A binder for this site on the DDE Tnp4 domain of human HARBI1, a putative nuclease, faced a mixed chemical problem. The site offered a largely nonpolar helical surface bordered by aromatic rings, basic side chains and exposed backbone. A partner had to cover the greasy part without stranding the polar groups around it.

The target sequence: VDCIHVAIKAPNAEDLSYVNRKGLHSLNCLMVCDIRGTLMTVETNWPGSLQDCAVLQQSSLSSQFEAGMHKDSWLLGDSSFFLRTWLMTPLHIPETPAEYRYNMAHSATHSVIEKTFRTLCSRFRCLDGSKGALQYSPEKSSHIILACCVLHN

The starting design, a 91-residue minibinder: RKFDFDEDDIDEEEIESMDDGGEDLEEIIEVFARKVKNKNEDQIVSLLAEFFIVVGLSKKFFLKLLYVVKKQHGYEKFLSVLKRLKKILNN

This is the structural model for those sequences.
């Protein structure tokens, strides 16, 4: 599991809820992929001011895991998320060889979603902030992002 | 939401004039066109159904996707795809 910011045009001059930490208007998109990079979960309509941990905490995804709907499975997340019984995160300060091996294995597996994000942005230039922002309302922009995700799979 | 598309909704002249959704929507349509060019009818129906259910874009945008199918695969297959979508999505 990871989050990606997709740049959007300011929805109105007074609304700062979409302004992220870099001072850009964005949607914060929560995504889960499998080991092949196929997207399994996509939630695209979170305001860019909301941090990744808060997005996950409020998400339908976390509610499903807390309700036991995904028995015998778990997610890998980066250090921006809090550890849960269903969410594995890196160790902040590994000290033993075993802890370093854990962090290396976690990084190797989690890199799949990082590659998936690069592939998405390579195929769909509207998701790449270097080409500018989506020039639509947050709702329409979230639907465009969903369309890209459907086509990615 | 209801799937209410008919074969008569596809007007080539209207479709060509419809959109100024910008380069972003045209990019999506081009990727869709490449993706469905070599797919069979079952795969086309599955992709369009997923698109309709998951993606809340306008009726006009979805008509453009249907037009791509008609142009690439012919009228007969287009009609079969449309009939199957109506059956799947209106149940």
């Amino acid at each position: 599991v990871d989050c990606i910011h997709v740049a959007i045009k300011a929805p109105n001059a007074e609304d700062l809820s979409y302004v992220n930490r870099k001072g850009l208007h964005s949607l914060n998109c929560l995504m889960v992929c499998d080991i092949r990079g196929t997207l399994m979960t996509v939630e695209t309509n979170w305001p860019g001011s909301l941090q990744d941990c808060a997005v996950l905490q409020q998400s339908s995804l976390s509610s499903q895991f807390e309700a036991g709907m995904h028995k015998d499975s778990w997610l890998l997340g980066d250090s921006s998320f809090f550890l849960r019984t269903w969410l594995m995160t890196p160790l902040h300060i590994p000290e033993t060889p075993a802890e370093y091996r854990y962090n290396m294995a976690h990084s190797a597996t989690h890199s799949v979603i990082e590659k998936t994000f690069r592939t998405l942005c390579s195929r769909f230039r509207c998701l790449d902030g270097s080409k500018g922002a989506l020039q639509y309302s947050p709702e329409k922009s979230s639907h465009i992002i969903l369309a890209c995700c459907v086509l990615h799979n | 939401r209801k799937f209410d598309f008919d074969e008569d909704d596809i007007d080539e002249e209207e479709i060509e004039s419809m959109d100024d959704g910008g380069e972003d929507l045209e990019e999506i349509i081009e990727v869709f066109a490449r993706k469905v060019k070599n797919k069979n009818e079952d795969q086309i129906v599955s992709l369009l159904a997923e698109f309709f259910i998951v993606v809340g874009l306008s009726k006009k945008f979805f008509l453009k996707l249907l037009y791509v199918v008609k142009k690439q695969h012919g009228y007969e297959k287009f009609l079969s795809v449309l009939k199957r979508l109506k059956k799947i999505l209106n149940n």

Every structure and binding outcome here came from computation, and none was measured. Each variant was made from the best design so far, the incumbent, and compared with it.

## Aspartate at position 27

The first variant had aspartate in place of Glu27, in the binder's second helix. The glutamate lay against the target's Phe124 and Arg125 and hydrogen-bonded to the Arg125 backbone.

The Asp27 variant probably bound less strongly, going by the prediction, and was dropped. Aspartate made no lasting target contact, although the binder's Asp20 gained a backbone hydrogen bond to target Lys140. The edit kept the charge but removed a methylene group, which suggested a problem of reach.

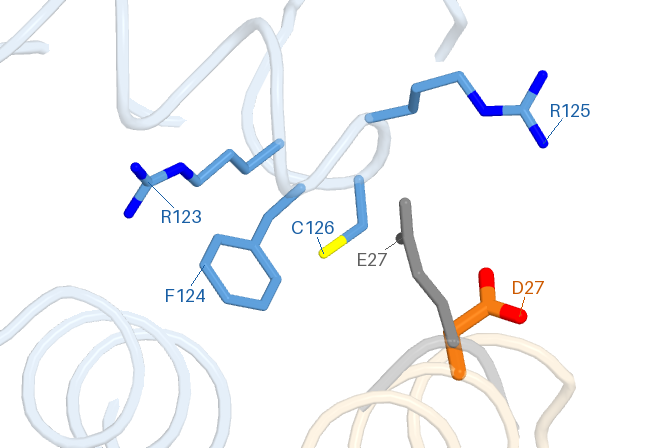
Aspartate (orange) in place of the binder's Glu27 (gray), with target Arg123, Phe124, Arg125 and Cys126 in blue. Each close-up shows one of several predicted models, with close polar atoms joined by dashes; the discussion ignores those that don't recur across predictions.

## Tyrosine at position 55

Next came tyrosine in place of Val55, in the loop after the binder's third helix. The valine rested on the target's Leu146 and Ala147.

According to the prediction, this variant bound far worse than the incumbent, so valine stayed. The tyrosine could not be placed reliably, leaving no contacts to interpret. A long phenolic side chain may simply not have fitted a space suited to compact valine.

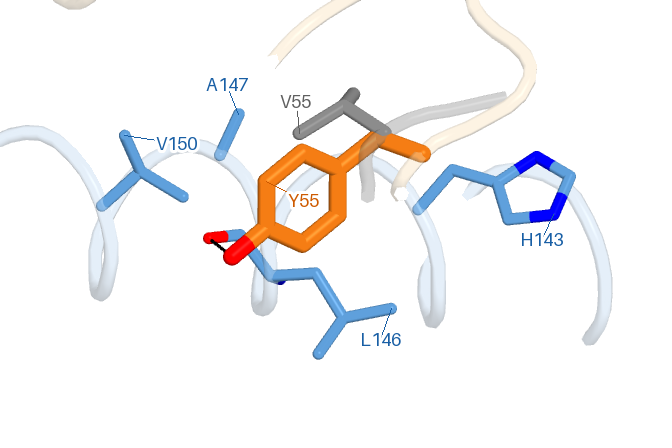
Tyrosine in place of the binder's Val55, with target His143, Leu146, Ala147 and Val150.

## Valine at position 28

This edit put valine in place of Ile28, which reached from the binder's second helix to the target's Ile144, Ala147, Cys148 and Leu151.

What the edit did to predicted binding was weaken it, and isoleucine was retained. Valine only grazed the same residues, so losing a carbon probably loosened the nonpolar fit. New hydrogen bonds involving backbone, from binder Asp20 to target Lys140 and binder Glu27 to target Cys126, apparently did not compensate.

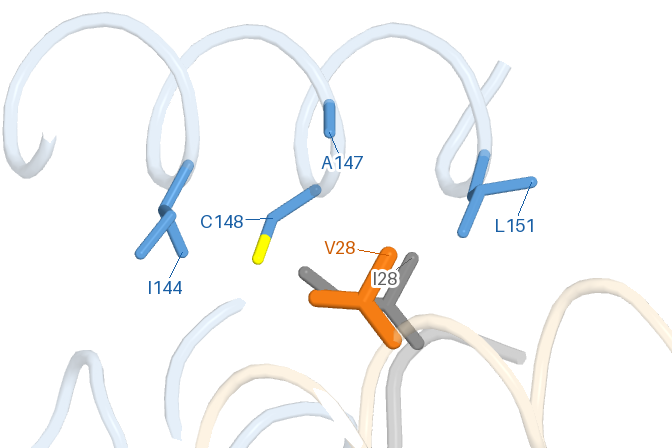
Valine in place of the binder's Ile28, with target Ile144, Ala147, Cys148 and Leu151.

## Isoleucine at position 51

In the binder's third helix, isoleucine went in place of Phe51, whose ring covered the target's Ala147, Val150 and Leu151.

With this edit applied, the hold on the target was expected to weaken, and the incumbent stood. Isoleucine merely brushed Val150 and Leu151. Other contacts shifted too: binder Val31 traded target Leu151 for Arg123, and binder Gly56 lost its backbone hydrogen bond to target His143. The smaller, branched side chain likely could not span the same surface.

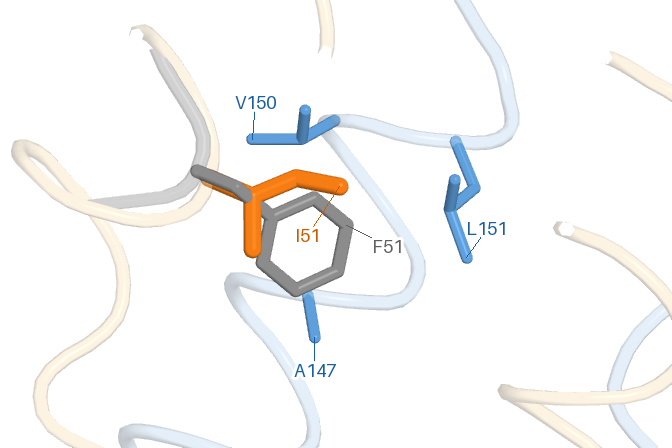
Isoleucine in place of the binder's Phe51, with target Ala147, Val150 and Leu151.

## Serine at position 27

Serine in place of the binder's Glu27 brought a small hydroxyl side chain to the position that touched target Phe124 and Arg125.

The edit was worth a look because it impaired predicted binding, and it was not kept. The serine's modelled position was too uncertain to read contacts from. Still, the result agreed with the aspartate variant in suggesting that short side chains served poorly here.

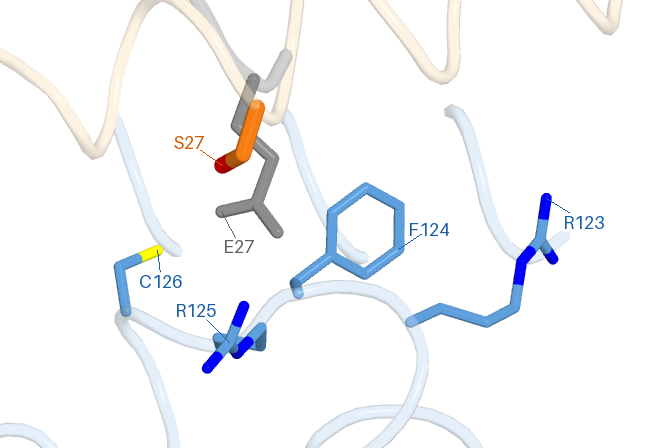
Serine in place of the binder's Glu27, with target Arg123, Phe124, Arg125 and Cys126.

## Tryptophan at position 24

Early in the binder's second helix, tryptophan went in place of Asp24, which sat against the target's Cys126, Leu134 and Tyr136.

The Trp24 variant was predicted to bind less strongly and was set aside. The indole kept Cys126 and Leu134 and reached target Arg125 and Lys131, but left Tyr136. Binder Gly56 also lost its backbone hydrogen bond to target His143. Accommodating the bulky ring may have disturbed how the binder sat.

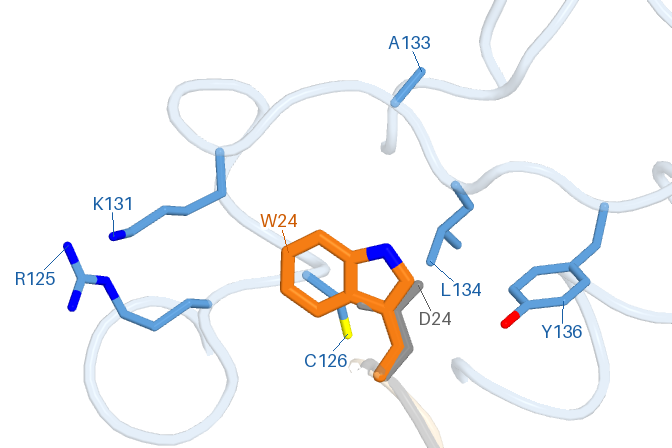
Tryptophan in place of the binder's Asp24, with target Arg125, Cys126, Lys131, Leu134 and Tyr136.

## Glutamine at position 27

Glutamine in place of the binder's Glu27 removed the charge but kept the length of the side chain that met target Phe124 and Arg125.

According to the prediction, this variant bound about as well as the incumbent, which remained. Glutamine gave up the old contacts and hydrogen-bonded to the backbone of target Arg123. The negative charge therefore seemed dispensable, provided the side chain could still reach the target.

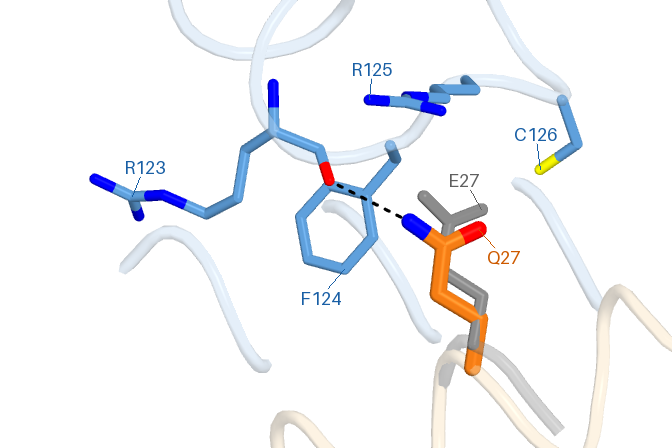
Glutamine in place of the binder's Glu27, with target Arg123, Phe124, Arg125 and Cys126.

## Phenylalanine at position 27

Another variant carried phenylalanine in place of the binder's Glu27, which touched target Phe124 and Arg125 and bonded to the latter's backbone.

What this did to computed binding was strengthen it slightly, and the Phe27 variant became the incumbent. The ring lay against target Phe124 alone. Contact between aromatic rings plausibly made up for the lost hydrogen bond, with a little to spare.

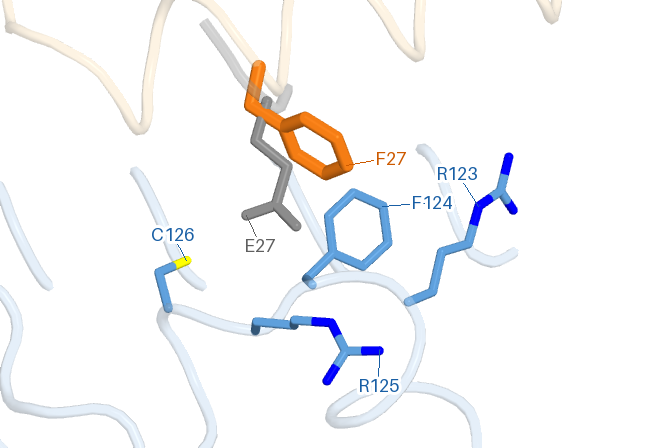
Phenylalanine in place of the binder's Glu27, with target Arg123, Phe124, Arg125 and Cys126.

## Glutamate at position 56

With Phe27 carried forward, glutamate went in place of Gly56. This binder loop residue made a backbone hydrogen bond to the target's His143.

Once the edit was applied, binding was expected to strengthen, and Glu56 joined the incumbent. The hydrogen bond survived, and the new side chain leaned on His143. Nearby, binder Val54 gained contact with target Leu146 and Val150. A side chain probably helped by supplying surface that glycine lacked, and perhaps by making the loop less flexible.

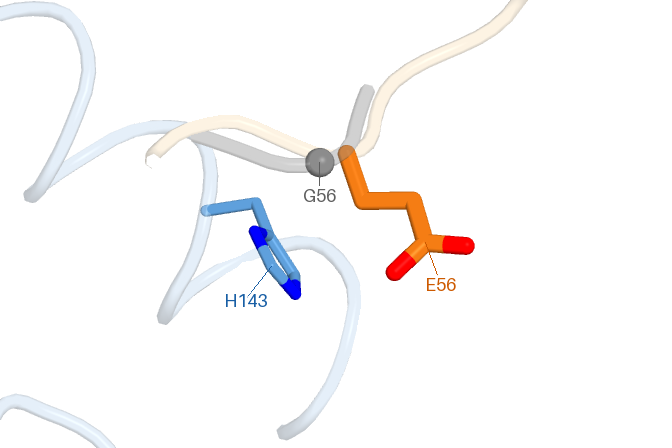
Glutamate in place of the binder's Gly56, with target His143.

## Threonine at position 50

Threonine in place of Glu50 altered a residue in the binder's third helix that touched the target's Val150.

This edit merited a look because it hardly moved predicted binding, and the incumbent kept Glu50. Threonine still touched Val150, so that contact seemed to need neither charge nor length. Elsewhere, binder Gly21 gained a backbone hydrogen bond to target Tyr136, while binder Lys35 lost its bond to the backbone of target Asn153.

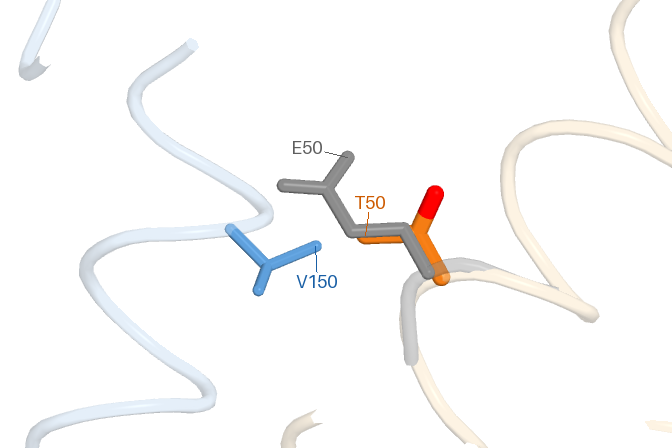
Threonine in place of the binder's Glu50, with target Val150.

## Methionine at position 28

The next edit was methionine in place of the binder's Ile28, which in this incumbent nestled against target Ala147 and Cys148.

The Met28 variant probably bound far less strongly, as modelled, and was discarded. Yet methionine touched target Ile144 and Leu151 as well as the old partners. Meanwhile, binder Lys35 lost its bond to the target's Asn153 backbone and lay near target Arg123, another positive charge. Taken with the valine result, this suggested that isoleucine's particular size and shape mattered more than touching additional residues.

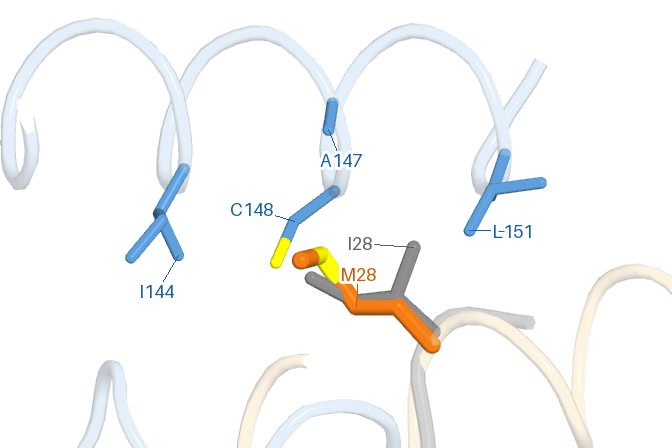
Methionine in place of the binder's Ile28, with target Ile144, Ala147, Cys148 and Leu151.

## Phenylalanine at position 15

In the binder's first helix, phenylalanine went in place of Ile15, which had no consistent contact with the target.

By the prediction, this variant bound much like the incumbent, and it was not adopted. Phenylalanine also stayed off the interface, which likely explained the result. A new salt bridge from binder Asp20 to target Lys140 and a backbone hydrogen bond from binder Gly21 to target Tyr136 brought no evident benefit.

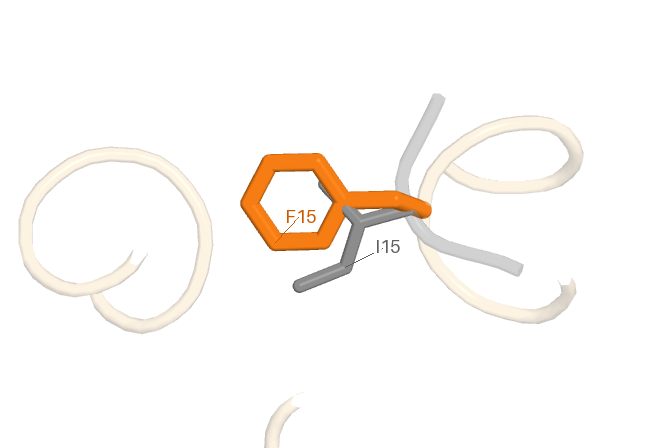
Phenylalanine in place of the binder's Ile15, with no target residue near enough to show.

## Leucine at position 51

Leucine in place of the binder's Phe51 replaced the ring that lay across target Ala147, Val150 and Leu151.

The effect on predicted binding was to weaken it greatly, so Phe51 stayed. Leucine reached only Val150, while binder Leu47 picked up Leu151. Binder Val54 lost target Leu146, binder Leu57 lost target His143, and binder Lys35 gave up its bond to target Asn153 and sat near the like-charged Arg123. The cost may have come largely from this wider disturbance.

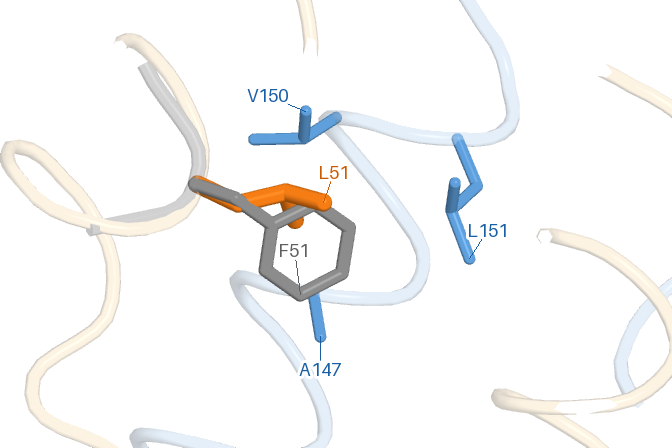
Leucine in place of the binder's Phe51, with target Ala147, Val150 and Leu151.

## Histidine at position 56

Back in the binder's loop, histidine went in place of Glu56, which rested on target His143 and made a backbone hydrogen bond to it.

With histidine installed, binding was expected to strengthen, and this variant became the incumbent. His56 kept both interactions, and binder Gly21 regained its backbone hydrogen bond to target Tyr136. An imidazole ring may have fitted against His143 better than a flexible acid, though the unchanged local contacts could not establish that.

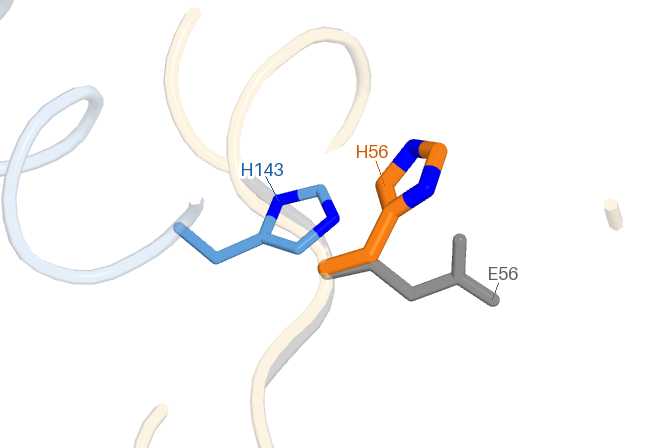
Histidine in place of the binder's Glu56, with target His143.

## Leucine at position 51, alongside His56

Leucine in place of the binder's Phe51 was then tried in the His56 incumbent, where the ring still covered target Ala147, Val150 and Leu151.

The repeat was worth a look because it left predicted binding about the same, and the incumbent kept Phe51. Leucine again touched only Val150, and binder Leu47 again reached target Leu151, which binder Ile28 lost. This time the binder's Lys35, Val54 and Leu57 held their contacts, and Leu57 added target Ile144. His56 may have steadied the interface enough to tolerate the smaller residue.

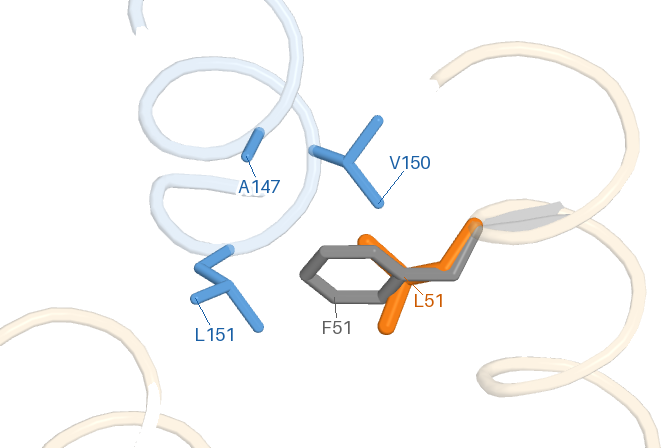
Leucine in place of the binder's Phe51, shown with target Ala147, Val150 and Leu151.

## What the target wanted

The best design overall had phenylalanine in place of Glu27 and histidine in place of Gly56. It was predicted to bind far better than the start, with a confidently modelled interface.

Its sequence: RKFDFDEDDIDEEEIESMDDGGEDLEFIIEVFARKVKNKNEDQIVSLLAEFFIVVHLSKKFFLKLLYVVKKQHGYEKFLSVLKRLKKILNN

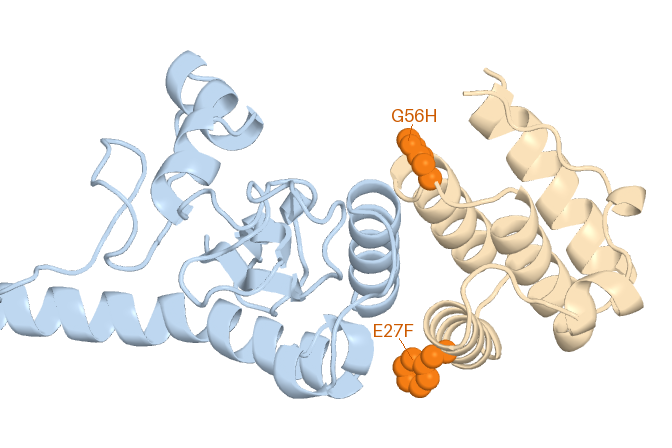
The whole final complex, with the target pale blue, the binder pale orange and the changed side chains, Phe27 and His56, as orange spheres.

The predictions favored a closely fitted nonpolar core, with the binder's Leu25, Ile28, Val31, Phe32, Phe51, Val54 and Val55 covering the target helix from Ile144 to Leu151. Around it, binder Gly21 and Asp24 hydrogen-bonded to target Tyr136, and binder Lys35 to the backbone of target Leu151 and Asn153. Several of these positions were never edited, so their preferences remained untested.

At the rim, the predictions favored a side chain at binder position 56 that could lie against target His143, with histidine ahead of glutamate and glutamate ahead of glycine. Binder position 27 appeared to need reach, with a slight preference for a ring against target Phe124. Positions 15 and 50 were indifferent to the edits tried.

Within the binder's core, the predictions favored keeping isoleucine at 28, compact valine at 55 and phenylalanine at 51, where leucine was tolerated only alongside His56. They argued against a shorter or longer side chain at 28, isoleucine at 51, short side chains at 27, tryptophan at 24 and tyrosine at 55.